# A minibinder for a TlpA family protein disulfide reductase

The target is a TlpA family protein disulfide reductase from Sphingomonadales.

Target sequence: MLASPVLAKPPKVGQPAPPFSAKLLDGTKISSADLAGKVVIINFWATWCAPCREEMPLLGTWMKVNGPNGLMIIAVTQEMGLPLAKLKKVTDPIGLPISNSFRGNYADLGGVPTNYVIDRGGVLRYAKAGAFTIEQLNALLLPLLNTPAPASAMSPATAP

Starting binder sequence: MELLKREIRGLKKLKKKNPEFYKDAIEFLRELAEKLENGASQSELNALAKKYSGKSEEFKFFVLTMIVGVNGFTDSKRRELARFIRRFLQ

The predicted pose of the binder on its target:
Amino acid sequence: MLASPVLAKPPKVGQPAPPFSAKLLDGTKISSADLAGKVVIINFWATWCAPCREEMPLLGTWMKVNGPNGLMIIAVTQEMGLPLAKLKKVTDPIGLPISNSFRGNYADLGGVPTNYVIDRGGVLRYAKAGAFTIEQLNALLLPLLNTPAPASAMSPATAP
Amino acid sequence: MELLKREIRGLKKLKKKNPEFYKDAIEFLRELAEKLENGASQSELNALAKKYSGKSEEFKFFVLTMIVGVNGFTDSKRRELARFIRRFLQ
């Protein structure tokens, strides 16, 4: 991994979220453009991180219940050299899309877990280190999921 | 709603195989039905989930599925789920 020739601005809450792409453990490739119109959580975690592992069932439950309603959660680990079987043992019960190959102007914010939440219009609404509580997720996600996607997210420029 | 009903119906398989889980699930469901019938806020339902935070990870996942799943239910949907729970508990 080499230094970027152009430094991007750090992401700011209230502004358009930086573009990103991820490759999931099953080989599926997902870009920010593929997720237009959805509420997206990008979760940075590690297998050694106890608070991450405690929050992941909560995130998995939200994905299970609200995936059909336009929620997407991608759990990103930056751990290198981790055996796939060890990683899957932790993640298979949770049911989140998992990526160990993520590109985008996003970083942990002083540790894991770090969560970024992007609304249906592609605007960053949350960027903090620390595990979510049930109350934080309710307060954050319910309004975002209940807000329809803006016409520009579903515009003729992106529609077939 | 169909996800929640399916999770509840699936408990019957556990009555013999994992009786402790089943006993805890019955207790939780009785409390959930009562709170839904009494118009509990989502905050009160979240507090119910915390009561079970010391249980197995599988049980906590079951509880969270129910609590998150009722988010945004109308009063009518809450009553429908409560009636389903009461019949299951019978």
């Amino acid at each position: 991994m080499l230094a970027s020739p152009v430094l991007a601005k750090p992401p700011k809450v209230g502004q358009p979220a930086p573009p990103f792409s991820a490759k999931l453990l099953d080989g599926t490739k997902i870009s920010s453009a593929d997720l237009a119109g959805k509420v997206v959580i990008i979760n940075f975690w590690a297998t050694w991180c106890a608070p991450c592992r405690e929050e992941m069932p909560l995130l998995g439950t939200w994905m299970k219940v609200n995936g059909p309603n336009g929620l997407m959660i991608i759990a990103v680990t930056q751990e290198m050299g981790l055996p796939l079987a060890k990683l899957k043992k932790v993640t298979d019960p949770i049911g989140l899309p998992i990526s160990n190959s993520f590109r985008g102007n996003y970083a942990d914010l002083g540790g894991v877990p770090t969560n970024y939440v992007i609304d249906r219009g592609g605007v960053l609404r949350y960027a903090k280190a620390g595990a979510f509580t049930i109350e934080q997720l309710n307060a954050l996600l319910l309004p975002l999921l209940n807000t329809p996607a803006p016409a520009s997210a579903m515009s003729p420029a992106t529609a077939p | 709603m169909e996800l929640l009903k399916r999770e509840i119906r699936g408990l019957k398989k556990l009555k013999k195989k994992n009786p402790e889980f089943y006993k805890d699930a019955i207790e939780f469901l009785r409390e959930l039905a009562e709170k839904l019938e009494n118009g509990a806020s989502q905050s009160e339902l979240n507090a119910l989930a915390k009561k079970y935070s010391g249980k197995s990870e599988e049980f906590k996942f079951f509880v969270l599925t129910m609590i998150v799943g009722v988010n945004g239910f109308t009063d009518s949907k809450r009553r429908e789920l409560a009636r389903f729970i009461r019949r299951f508990l019978q």

Every structure and outcome described here is a computational prediction, and none comes from a laboratory measurement.

## Helix 3 and the edges of the interface

The first trial sets N46S, in the binder's helix 3, against the starting design, and predicted binding is superior. Asn46 lies against the target's Ile134 and hydrogen-bonds to its Asn138, whereas the shorter serine touches Glu135 instead. The binder's Asn71 also loses contact with the target's Leu142. These changes do not readily explain the gain, though a small side chain may let the helix settle more comfortably. The variant becomes the template, the best design so far, on which further mutations are made.

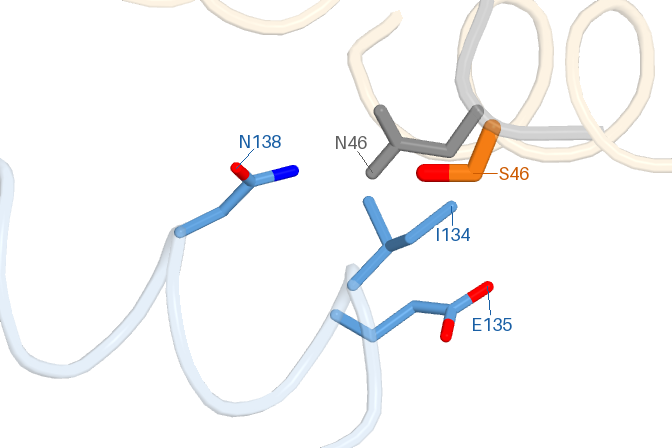
N46S is shown with the old side chain in gray, the new one in orange, and the target's Ile134, Glu135 and Asn138 in blue. Throughout, dashed lines are the polar contacts of just the one model drawn; a bond that most other predictions lack is treated as absent in the text.

If the binder acquires G72E, in the loop after helix 4, the complex is predicted to be less stable. Gly72 only grazes the target's Leu142, while glutamate rests against it, and the binder's Phe61 newly reaches the target's Ile94. The added contacts leave the decline unexplained, although the carboxylate finds no polar partner in this model. The template keeps glycine.

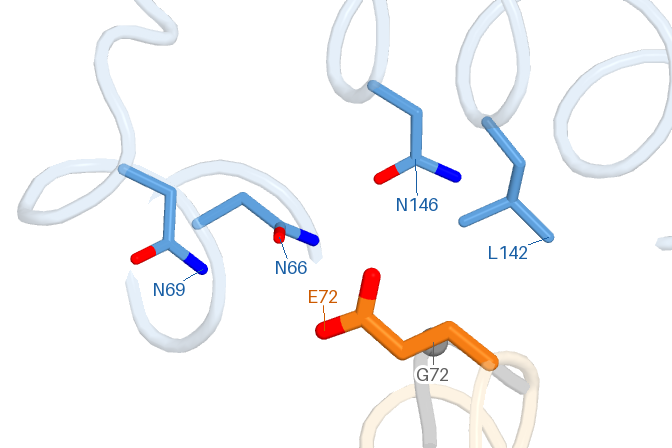
G72E is shown near the target's Asn66, Asn69, Leu142 and Asn146.

With E7W in helix 1 and A49H in helix 3, binding is expected to decrease sharply relative to the template. Glu7 forms a salt bridge with the target's Lys64, and Ala49 just brushes its Ile134. The variant cannot be placed reliably on the target. Loss of the charge pair or crowding by either ring could be responsible, and both mutations are discarded.

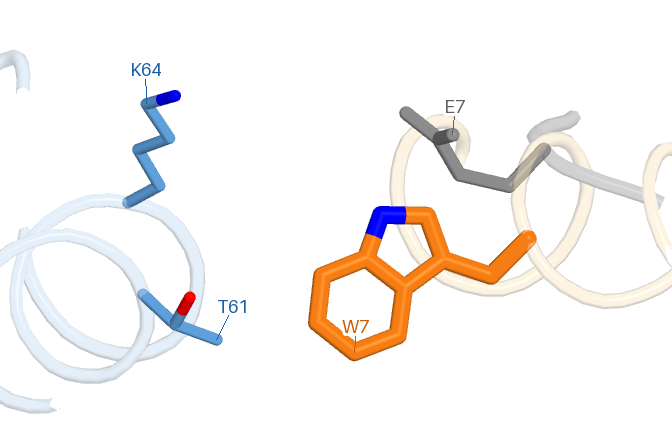
E7W is shown with the target's Thr61 and Lys64.

Carrying Q42A, also in helix 3, the binder is impaired in predicted binding. Gln42 lies against the target's Asn138, which alanine scarcely reaches. The longer polar side chain probably supplies useful coverage here, and it stays.

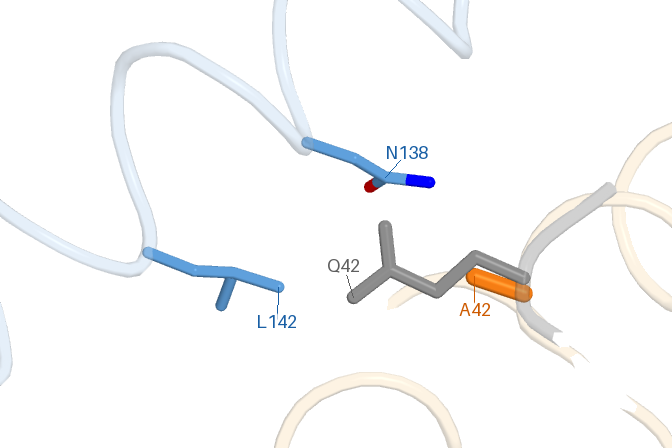
Q42A is shown with the target's Asn138 and Leu142.

## Helices 1 and 4 along the target's Pro57 to Val65

Against the template, F61Y in helix 4 is predicted to make a poorer binder. Phe61 rests on the target's Pro57, while tyrosine leaves the proline for the target's Thr61 and Lys64. The binder's Leu64 gains contact with the target's Ile134, evidently without compensating. The added hydroxyl may suit the nonpolar proline surface poorly, and tyrosine is not retained.

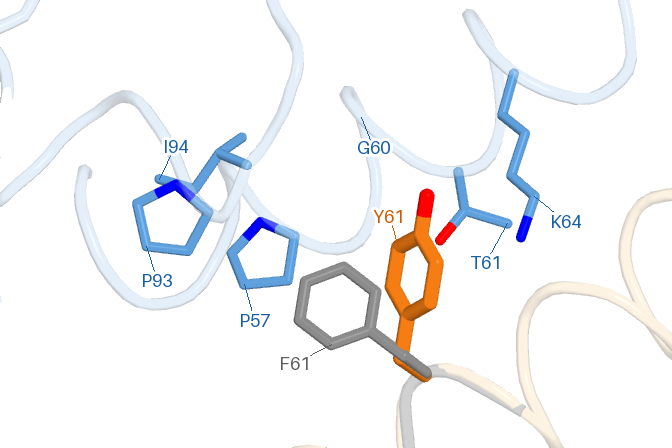
F61Y is shown among the target's Pro57, Gly60, Thr61, Lys64, Pro93 and Ile94.

With L3G in helix 1, predicted binding falls steeply. Leu3 covers the target's Val65 and Lys64, and glycine keeps no consistent contact with the target. The mutation removes a hydrophobic contact and may also fray the start of the helix, so leucine remains.

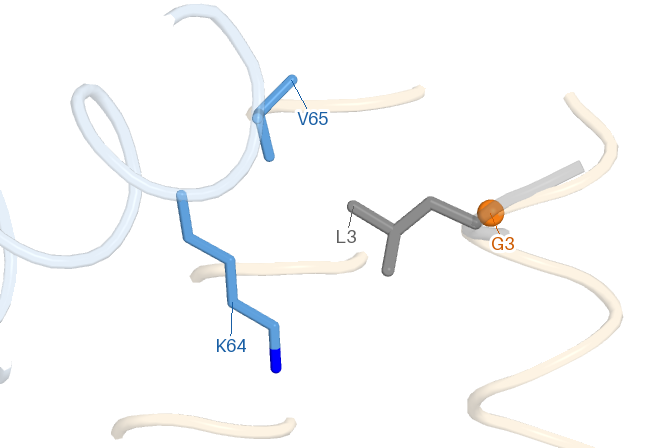
L3G is shown with the target's Lys64 and Val65.

When L64E in helix 4 is compared with the template, its computed binding is far inferior. The binder's Leu64 nestles against the target's Leu58 and Thr61, but with glutamate no dependable arrangement of the complex emerges. Burying a charge against this largely nonpolar patch is likely to be costly, and the mutation is dropped.

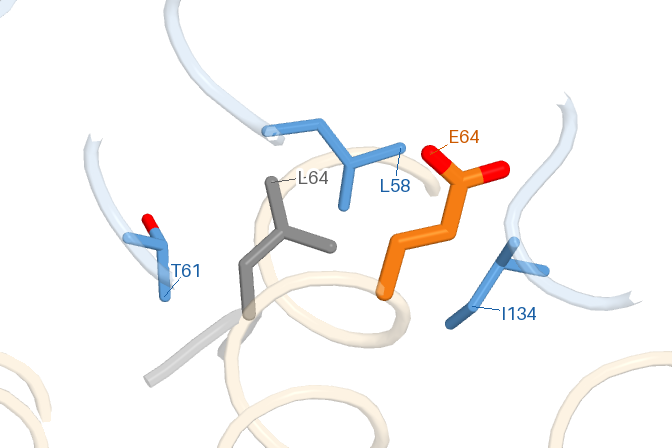
L64E is shown with the target's Leu58, Thr61 and Ile134.

Should the binder acquire E7S in helix 1 and G69L in helix 4, the modelled complex is much less stable. Its geometry becomes uncertain. Serine cannot reproduce the salt bridge from Glu7 to the target's Lys64, and leucine adds bulk where Gly69 lightly touches the target's Val65. Either could do the damage, and neither is kept.

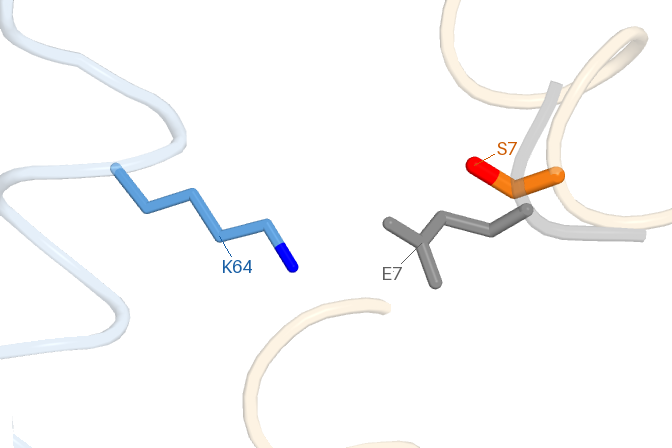
E7S is shown near the target's Lys64, with the variant laid onto the template's pose.

For F61M, binding is expected to increase relative to the template. Methionine rests on the target's Pro57 just as phenylalanine does, so the contacts alone do not account for the difference. A flexible nonpolar chain may fit this surface better than the rigid ring of either phenylalanine or tyrosine. Met61 is carried forward.

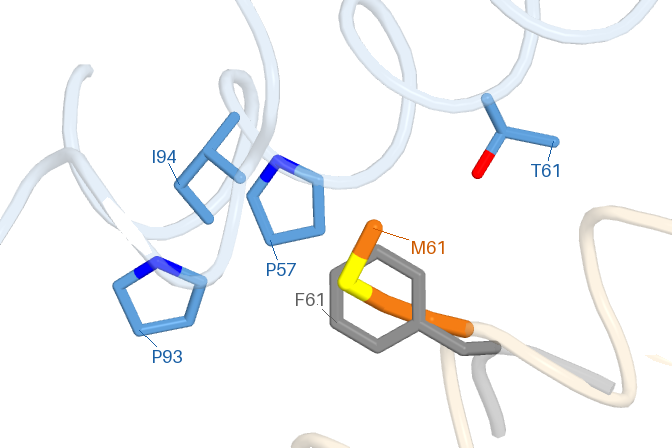
F61M is shown with the target's Pro57, Thr61, Pro93 and Ile94.

## Helix 4 and its adjoining loop

Carrying G72E, now alongside Met61, the binder is improved in predicted binding. Glutamate again turns the glancing contact of Gly72 with the target's Leu142 into a fuller one, but this time it also hydrogen-bonds to the target's Asn146. The binder's Asn71 regains Leu142, and its Glu57 meets the target's Pro57. The two G72E trials differ only at binder position 61, which suggests that methionine permits a seating in which the carboxylate finds a partner. Glu72 joins the template.

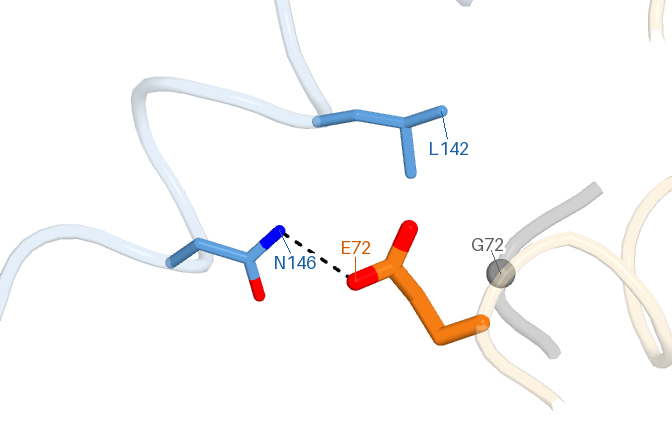
G72E is shown with the target's Leu142 and Asn146.

E57L, in helix 4, is predicted to leave a far poorer binder than the template. The binder's Glu57 lies against the target's Pro57, and with leucine the binding mode is no longer well defined. That contact does not explain why a nonpolar replacement fares so badly. Glutamate may suit the site by offering its methylene groups to the proline while its charge stays in water, and it is retained.

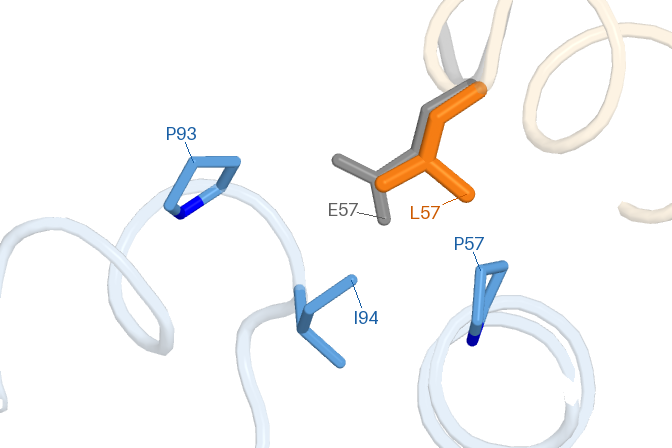
E57L is shown near the target's Pro57, Pro93 and Ile94, with the variant laid onto the template's pose.

With V68F in helix 4, computed binding falls markedly. Val68 fits against the target's Thr61, Trp62 and Val65. With phenylalanine the binder adopts a different pose, in which the ring meets the target's Thr61 and Lys64. The ring is probably too large for the space that valine fills, and the template is unchanged.

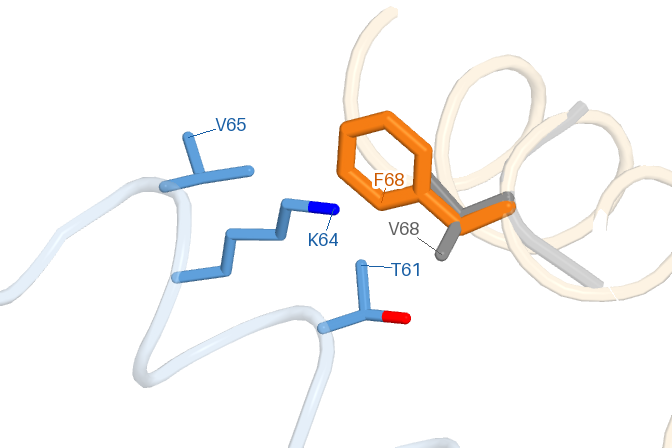
V68F is shown with the target's Thr61, Lys64 and Val65, with the old binder laid onto the new pose.

## Positions outside the contact surface

The K13S variant, altered in helix 1, is about level with the template in predicted binding. Neither lysine nor serine makes a lasting contact with the target, which is consistent with the lack of effect. Lys13 stays.

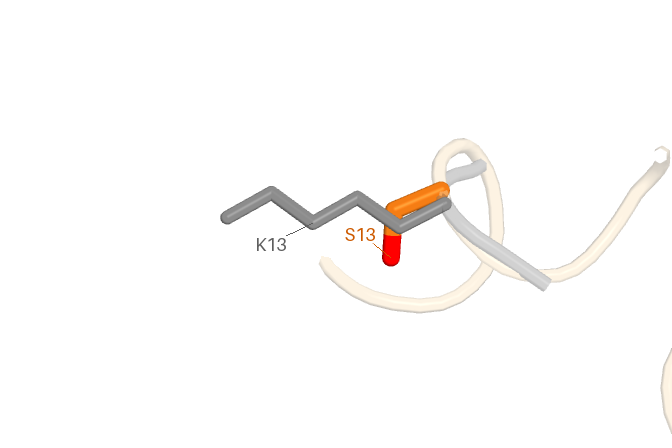
K13S is shown with no target residue close enough to be drawn.

If the binder takes on K16Y, in the loop after helix 1, and M66F, in helix 4, the complex is predicted to be more stable. Neither position holds a contact with the target before or after, although the binder's Met61 now also touches the target's Gly60. The aromatic side chains may act indirectly, through the binder's own packing, but their contributions cannot be separated. Both enter the template.

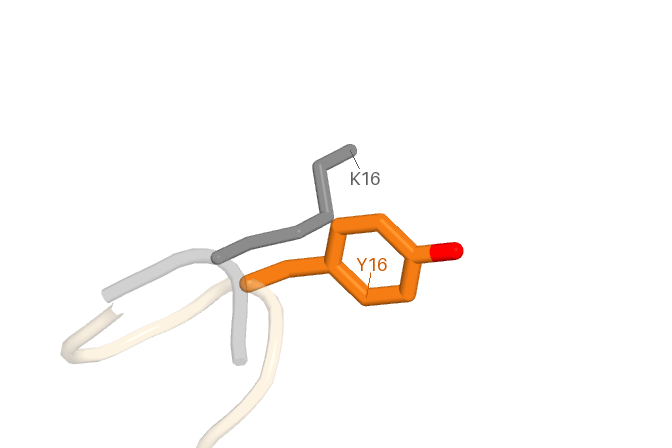
K16Y is shown with no target residue near enough to appear.

## The central patch and its flanks

With L64A, binding is expected to decrease greatly relative to the template. The binder's Leu64 here spans the target's Leu58, Thr61 and Ile134, and the alanine variant yields no trustworthy placement. Since both glutamate and alanine fare badly, this position appears to need hydrophobic bulk as well as the absence of charge. Leucine is kept.

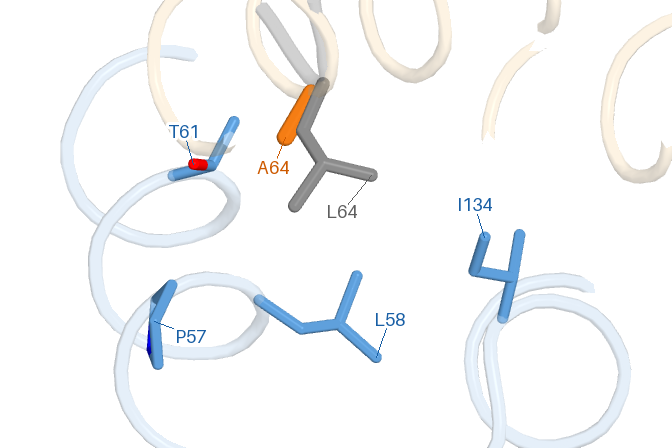
L64A is shown near the target's Pro57, Leu58, Thr61 and Ile134, with the variant laid onto the template's pose.

Carrying S46Y in helix 3 and N71S in helix 4, the binder is severely impaired in predicted binding. Ser46 only skims the target's Ile134 and Glu135, whereas tyrosine lies against Ile134 and Asn138 and hydrogen-bonds to the latter. Ser71 still touches the target's Leu142 but lacks the hydrogen bond that Asn71 makes to Asn138. The tyrosine's bulk, the loss of that bond, or both may be at fault, and the pair is rejected.

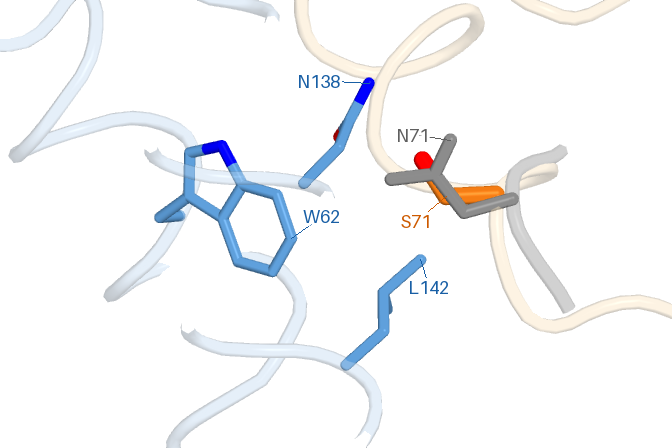
N71S is shown with the target's Trp62, Asn138 and Leu142.

Together, E7W and E57W are predicted to give a much poorer binder than the template. In the template, Glu7 pairs with the target's Lys64, and Glu57 lies against the target's Pro57 and Ile94. With two bulky, uncharged rings in their place, the binder's position on the target is unresolved. The result agrees with the earlier trials at both positions but isolates neither, and the glutamates remain.

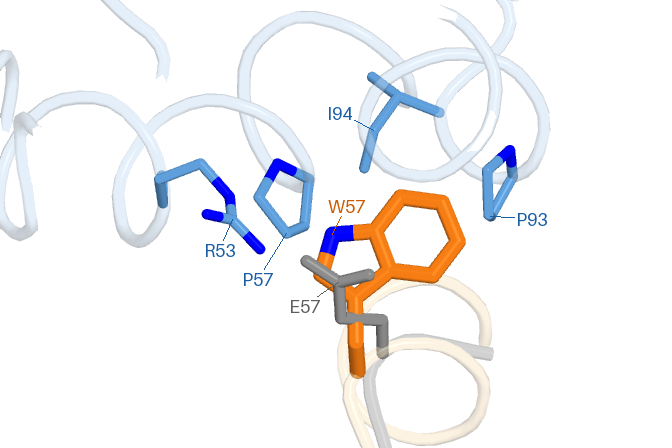
E57W is shown near the target's Arg53, Pro57, Pro93 and Ile94, with the variant laid onto the template's pose.

## What the target asks of a binder

The best design overall carries K16Y, N46S, F61M, M66F and G72E. Its interface is modelled with confidence, and its predicted binding is far better than that of the starting design.

Final binder sequence: MELLKREIRGLKKLKYKNPEFYKDAIEFLRELAEKLENGASQSELSALAKKYSGKSEEFKMFVLTFIVGVNEFTDSKRRELARFIRRFLQ

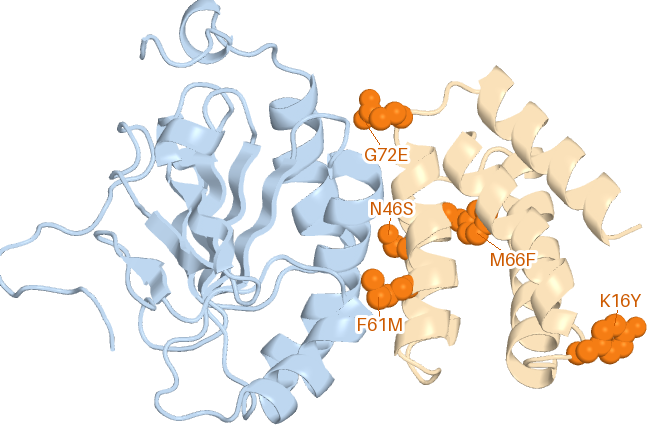
The whole final complex is shown with the target in pale blue, the binder in pale orange, and the side chains that differ from the start as orange spheres.

The predictions favor a nonpolar helix 4 face with closely matched side chains. The binder needs a leucine-sized residue at 64 for the target's Leu58, Thr61 and Ile134, and a compact valine at 68 for Thr61, Trp62 and Val65. Flexible methionine at binder position 61 suits the target's Pro57, Gly60 and Ile94, while Leu3 extends the hydrophobic cover to the target's Val65.

Around this core, the models favor polar side chains. The binder's Glu57 lies beside the target's Pro57 and Ile94, Gln42 is preferred to alanine near the target's Asn138, and serine is preferred to asparagine at binder position 46. Glu72, which reaches the target's Leu142 and Asn146, helps with Met61 but not with Phe61. The binder's Glu7 and Lys50 form salt bridges with the target's Lys64 and Glu135, and its Asn71 hydrogen-bonds to the target's Asn138, although none of these three is tested alone. Away from the interface, Tyr16 and Phe66 are favored as a pair.

The predictions argue against a charged or very small residue at binder position 64, a large ring at 68, tyrosine at 61, glycine at 3, and hydrophobic replacements for Glu57.